# Nanobody swaps against PTS lactose/cellobiose transporter subunit IIA

Target, PTS lactose/cellobiose transporter subunit IIA from Gammaproteobacteria: MDNSEMEGLLIELITNAGEARSCAMQALYTARENKWQEVDECLRQAKQAVREAHKIQTRLIGMDEGEGKVKVTLITVHAQDHLMNALLCLDLAEEIIVLRKEIAVSQ

Starting nanobody (VHH), numbered sequentially along the chain: QVQLVESGGGLVQAGGSLRLSCAASGFTGPILAMHWYRQAPGKEREWVAAIVVKSGSTHYADSVKGRFTISRDNAKNTVYLQMNSLKPEDTAVYYCNVAEEKGPGGYRRYWGQGTQVTVSA

All structures and outcomes here came from computational prediction, and real binding may differ.

## Round 1: G106E

G106E, in the binder's CDR3, left predicted binding about the same. The glycine had only grazed target G18 and S22, whereas the glutamate lay against R21 and S22. Meanwhile the backbone of binder P104 and Y107 lost hydrogen bonds to target R21, E19 and S22, which may have offset the new packing. The starting design remained the parent, the best so far and the base for the next swap.

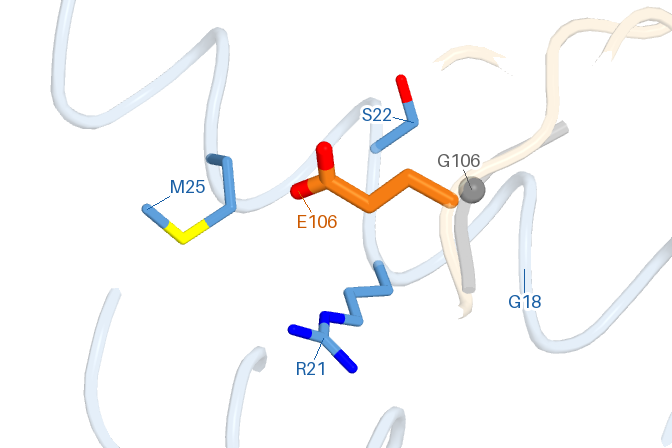
G106E near target G18, R21, S22 and M25, with the old side chain gray, the new one orange and target residues blue. Each close-up shows one of several predicted models, with close polar atoms joined by dashes; the text goes by what most predictions agree on, which may be fewer bonds.

## Round 2: K102L

With K102L in CDR3, computed binding hardly moved. Lysine and leucine both sat at the fringe of target S22, so trading charge for a hydrophobic group had little to act on. Binder Y107 lost its backbone hydrogen bond to target E19. The swap was not kept.

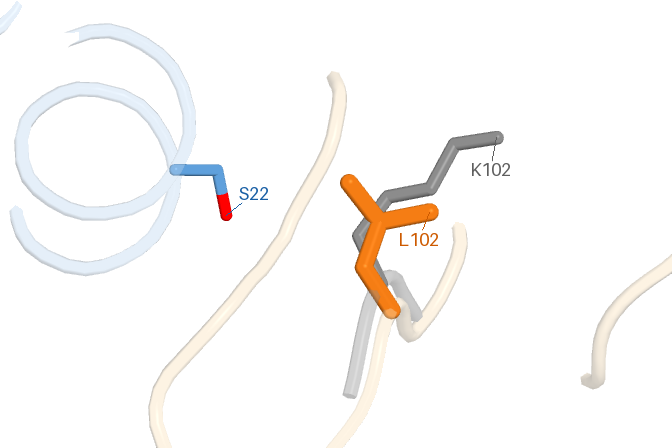
K102L beside target S22.

## Round 3: A33V + G106E + R109Q

A33V + G106E + R109Q was predicted to bind better and became the parent. In CDR1, valine packed against target I11, which alanine had scarcely reached. In CDR3, E106 rested on target R21, S22 and M25 and formed a salt bridge with R21. Q109 gave up the arginine's salt bridge to target E12 and hydrogen bond to T15, but its amide hydrogen-bonded to N16 and E19.

Elsewhere, binder H59 gained packing on target I11, while binder H35 lost its hold on E12 and binder A99 its packing on T15. G106E alone had been neutral, but no variant separated the other swaps, so the credit belonged to the combination.

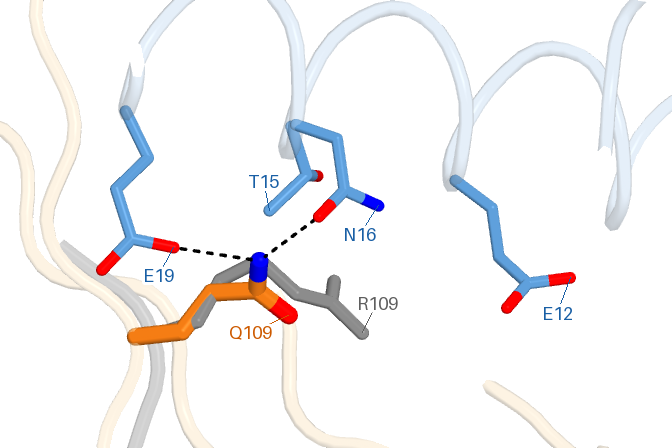
R109Q among target E12, T15, N16 and E19.

## Round 4: L32Y

Computed binding went up with L32Y. This CDR1 leucine had only brushed target T15, whereas tyrosine packed against I11 and I14. Its broad ring probably covered these hydrophobic helix residues more effectively, outweighing the loss of packing between binder E106 and target M25. The swap was carried forward.

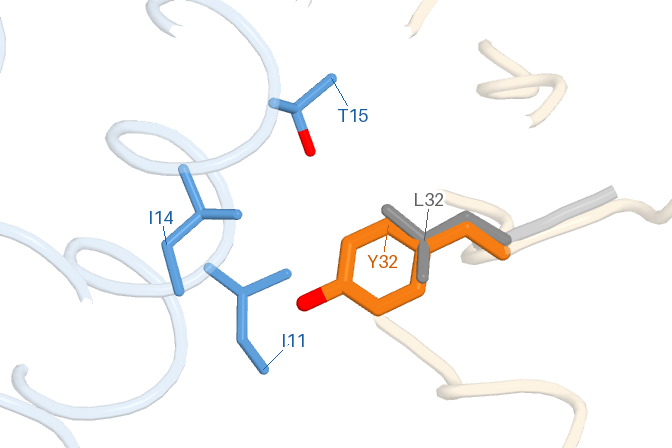
L32Y with target I11, I14 and T15.

## Round 5: T58L

T58L, in CDR2, performed about like the parent in silico. Both threonine and leucine made only glancing contact with target S4, so the larger side chain found no new surface. The parent stayed.

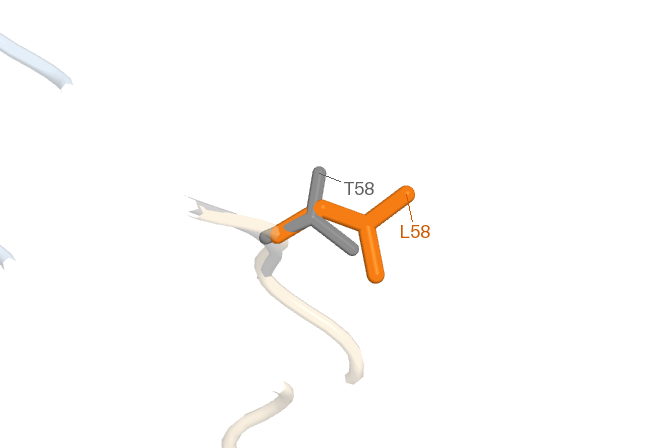
T58L, with no target residue close enough to be drawn.

## Round 6: E106S

Predicted binding held steady with E106S. Serine replaced the salt bridge to target R21 with a hydrogen bond and still lay against S22. The backbone of binder P104 and Y107 also regained hydrogen bonds to target R21 and E19. The salt bridge therefore seemed replaceable, though E106 was retained.

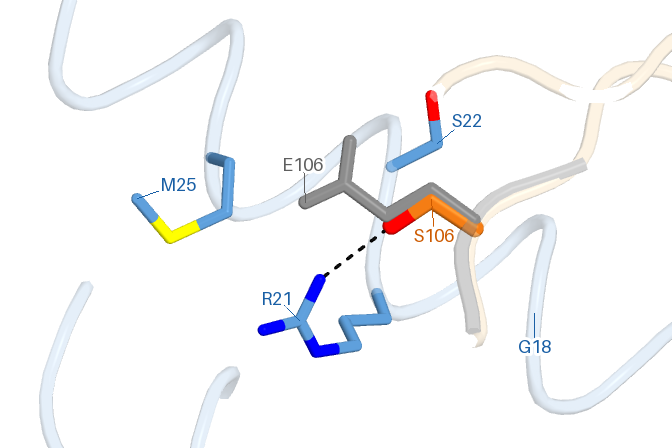
E106S near target G18, R21, S22 and M25.

## Round 7: G105A + E106F + Y107F

G105A + E106F + Y107F underperformed the parent in silico and was dropped. Binder A105 stayed as peripheral as the glycine. F106 packed on target R21, S22 and M25 but could not form the salt bridge. F107 kept the tyrosine's contacts with target I14 and G18, added packing on T15, and made new backbone hydrogen bonds to E19 and S22. Binder Y32 and A99 also settled against T15, while Q109 lost that packing.

These contacts did not explain the decline, and no single CDR3 swap could be blamed.

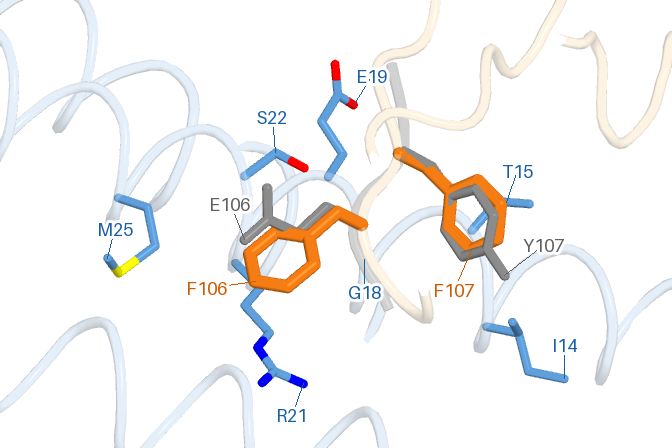
Y107F and E106F with target I14, T15, G18, E19, R21, S22 and M25.

## Round 8: Y107W

Y107W was a poorer predicted binder. Tryptophan preserved the packing on target I14 and G18, reached H82, and added a backbone hydrogen bond to E19. Nothing in those contacts accounted for the result, although the larger ring may have fitted less comfortably against the helix. Tyrosine was kept.

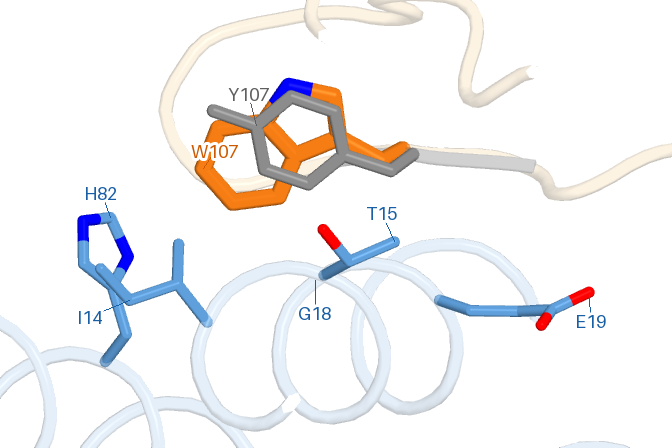
Y107W among target I14, T15, G18, E19 and H82.

## Round 9: G105Q

G105Q made no real difference to computed binding. The CDR3 glycine had hovered near target G18, R21 and H82, while glutamine packed on H82 and hydrogen-bonded to N85. There was room for a longer polar side chain, but its contacts brought no evident benefit, and the parent stood.

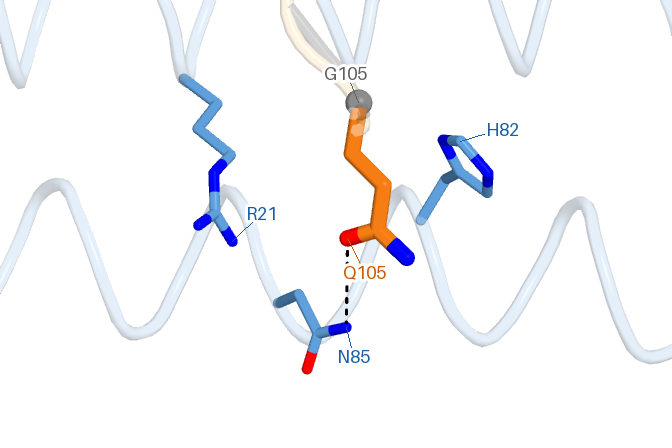
G105Q near target R21, H82 and N85.

## Round 10: P104V

P104V matched the parent in silico, more or less. Proline and valine each only skimmed target R21, suggesting that this part of CDR3 did not depend on proline's rigid ring. The swap was set aside.

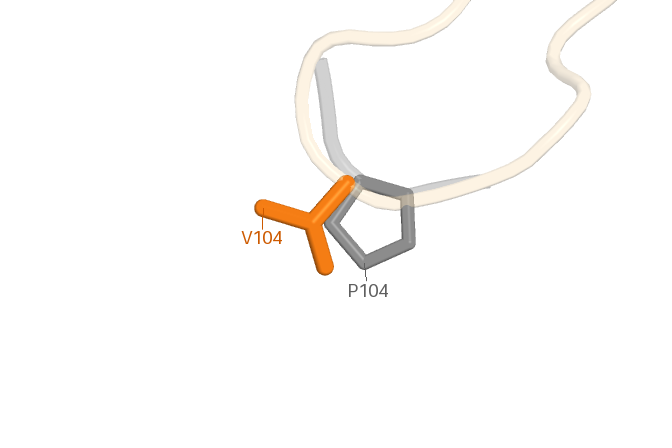
P104V, with no target residue near enough to be shown.

## Round 11: Q109E

Computed binding fell steeply with Q109E, and the model could no longer place the binder reliably. The parent's glutamine had packed on target T15 and E19 and hydrogen-bonded to N16 and E19. Glutamate has nearly the same shape, but it lacks the amide's hydrogen-bond donor and would put negative charge beside target E19. Repulsion was the likely cause, since both arginine and glutamine had been accommodated here. Q109 stayed.

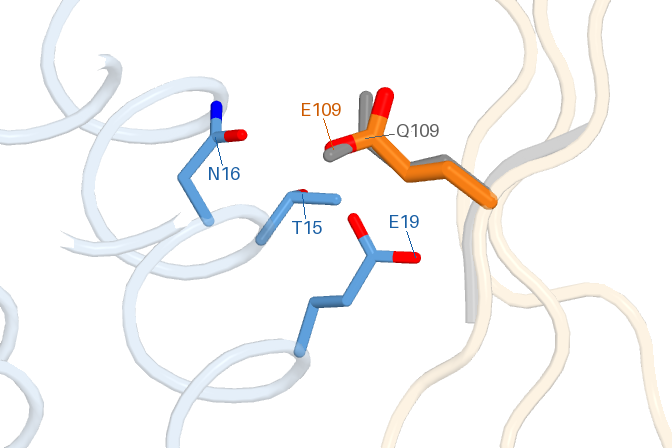
Q109E laid onto the parent's pose, beside target T15, N16 and E19.

## Round 12: Y32K

Y32K was predicted to bind worse. Where tyrosine had rested on target I11 and I14, lysine made no lasting contact. A flexible, charged side chain was probably a poor cover for the isoleucines, in keeping with the ring's earlier advantage over leucine. The parent was unchanged.

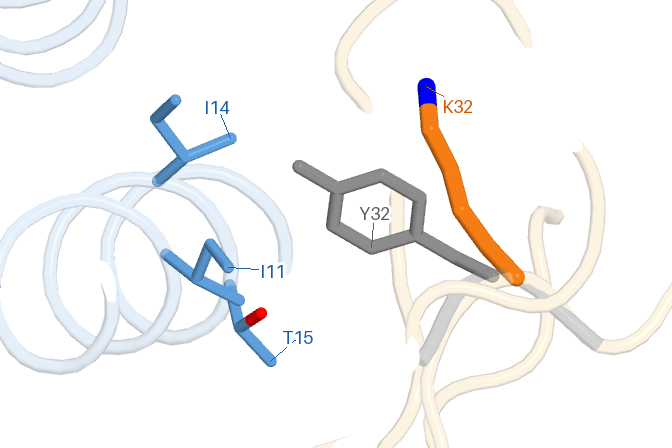
Y32K with target I11, I14 and T15.

## Round 13: G105P + Y107R + R108M

G105P + Y107R + R108M was a far poorer predicted binder, with no dependable placement on the target. The swaps removed the binder's aromatic ring over target I14 and G18, removed its salt bridge from R108 to target E19, and put a rigid proline where CDR3 had a flexible glycine. Any of these could have contributed, and none was kept.

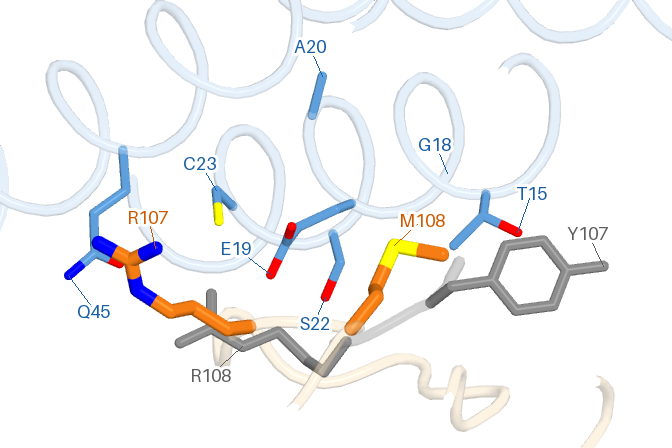
Y107R and R108M laid onto the parent's pose, near target T15, G18, E19, A20, S22, C23 and Q45.

## Round 14: H59N

H59N left computed binding roughly level. The CDR2 histidine had packed on target E7, G8 and I11. Asparagine no longer packed on I11, but it stayed against E7 and G8 and hydrogen-bonded to E7 and the backbone of S4. Binder Y107 also regained its backbone bond to target E19. Polar contacts apparently made up for lost packing, and H59 was retained.

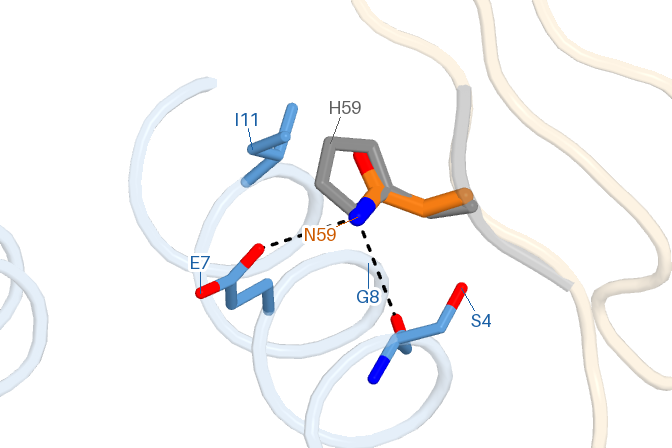
H59N beside target S4, E7, G8 and I11.

## Round 15: Y107D

Y107D was predicted to bind much worse and yielded no trustworthy complex. Tyrosine had lain across target I14 and G18, where glycine's lack of a side chain lets a ring approach the helix closely. Aspartate would cover little of that surface and bring negative charge near target E19, both plausible reasons for the drop. The swap was discarded.

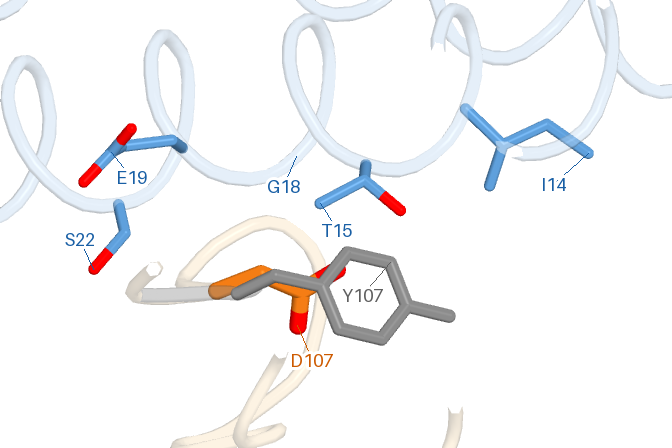
Y107D laid onto the parent's pose, with target I14, T15, G18, E19 and S22.

## Round 16: R108Y

R108Y underperformed the parent by a wide margin in silico. The CDR3 arginine had formed a salt bridge with target E19, whereas tyrosine packed on S22 and C23 and hydrogen-bonded to Q45. Binder Y107 gained a backbone hydrogen bond to target S22, but Q109 lost its backbone bond to E19. The new contacts seemed a poor substitute for pairing with E19's charge, and R108 stayed.

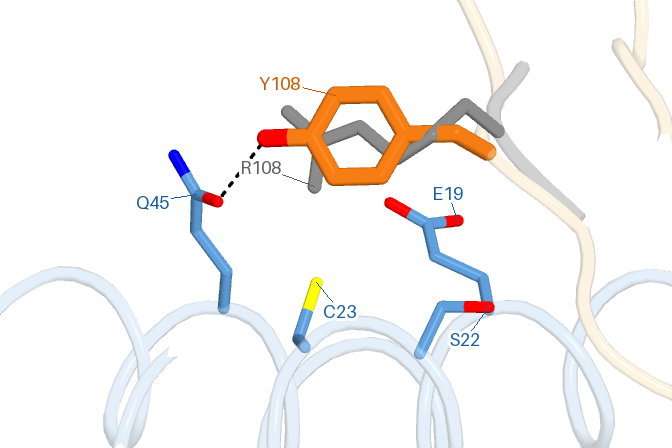
R108Y among target E19, S22, C23 and Q45.

## Round 17: H59K + A99V + Y107S

Computed binding went down with H59K + A99V + Y107S. Binder K59 formed a salt bridge with target E7 and packed on S4, but left G8 and I11. In CDR3, V99 packed on target T15, which alanine had only grazed. S107 hydrogen-bonded to the target backbone at T15 and E19 and still met G18, but lost I14. Binder E106 also lost its salt bridge to target R21, and Q109 its backbone bond to E19.

Weaker coverage of the isoleucines was a possible explanation, though the swaps were not tested separately. The parent stood.

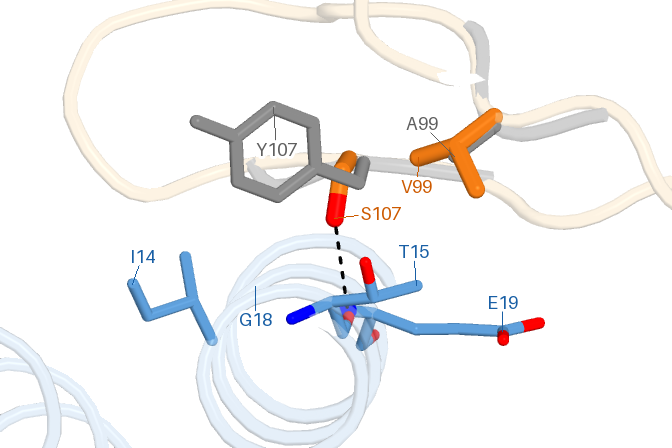
Y107S and A99V near target I14, T15, G18 and E19.

## Round 18: Y32L + P104F + Y107I

Y32L + P104F + Y107I was predicted to bind far worse, and no convincing complex emerged. Y32L undid the gain of round 4, Y107I put a branched side chain in place of the ring over target G18, and P104F added bulk at the periphery near target R21. Losing both binder tyrosines from target I14 may have mattered, but the individual effects could not be resolved. The set was dropped.

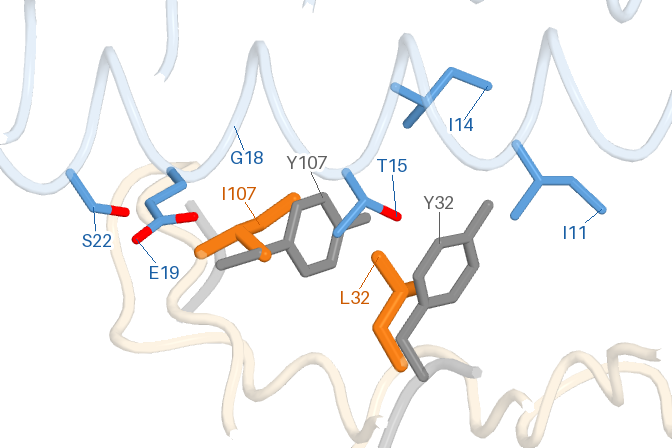
Y107I and Y32L laid onto the parent's pose, with target I11, I14, T15, G18, E19 and S22.

## Round 19: H35M

H35M outperformed the parent in silico and was kept. The CDR1 histidine had only brushed target I11, E12 and T15, and methionine was similarly marginal at E12 and T15. The clearer changes lay elsewhere. Binder Y32 and A99 gained packing on target T15, and Y107 regained its backbone bond to E19, while binder H59 lost packing on G8 and Q109 its backbone bond to E19. The flexible methionine may have helped its neighbors settle, although similar gains in round 7 had not been enough.

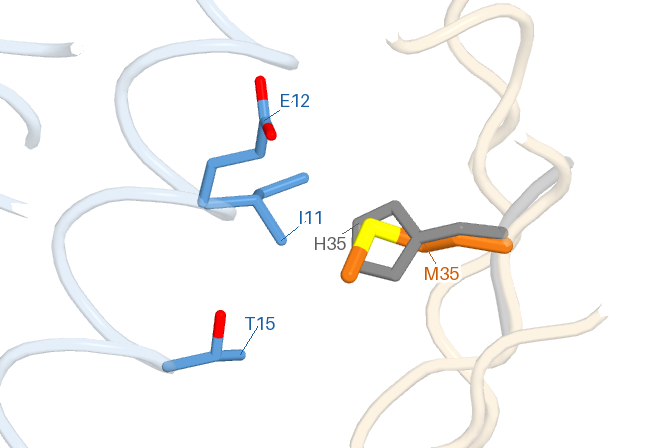
H35M near target I11, E12 and T15.

## The final design

The best design overall came from round 19 and carried L32Y + A33V + H35M + G106E + R109Q. It was a far better predicted binder than the start, with a confidently modelled interface.

Final sequence: QVQLVESGGGLVQAGGSLRLSCAASGFTGPIYVMMWYRQAPGKEREWVAAIVVKSGSTHYADSVKGRFTISRDNAKNTVYLQMNSLKPEDTAVYYCNVAEEKGPGEYRQYWGQGTQVTVSA

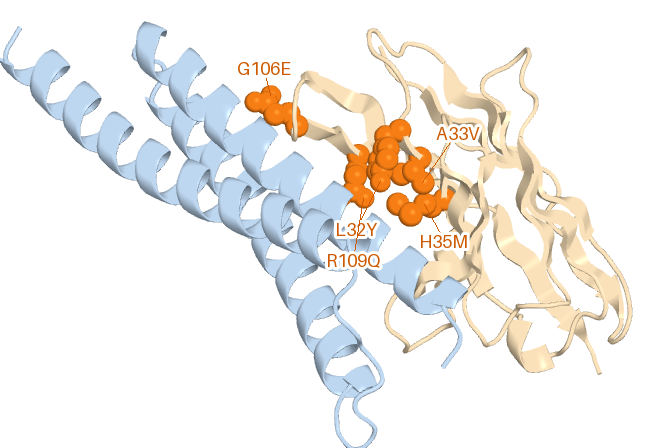
The whole final complex, with the target pale blue, the binder pale orange and the side chains that differ from the start as orange spheres.

## What the predictions favored at this target

The predictions favored covering the helix face at target I11, I14, T15 and G18 with aromatic and small hydrophobic side chains. Binder Y32 did better than leucine or lysine, V33 sat on I11, and A99 on T15. Y107 lay over I14 and G18, and every variant that replaced it, alone or in combination, was predicted to bind worse.

At target E19, they favored a positive charge at binder 108 and a neutral hydrogen-bond donor at 109, as in the final R108 and Q109. Methionine was preferred to histidine at binder 35, apparently through an indirect effect.

The framework supplied the other end of the modelled interface. Binder Y37 hydrogen-bonded to target E12, W47 packed on E5, G8 and E12, the Y60 backbone bonded to S4 and E5, and K65 paired with D2. Binder D62 sat near the like charges of target D2 and E5. None of these positions was varied, so their preferences remained untested.

Binder 58, 102, 104 and 105 tolerated the single swaps tried, and 59 and 106 accepted small polar residues, all without predicted gain. The changes to avoid were acidic side chains at binder 107 or 109, loss of the arginine at 108, and loss of either tyrosine over target I14, even when the replacement made new contacts.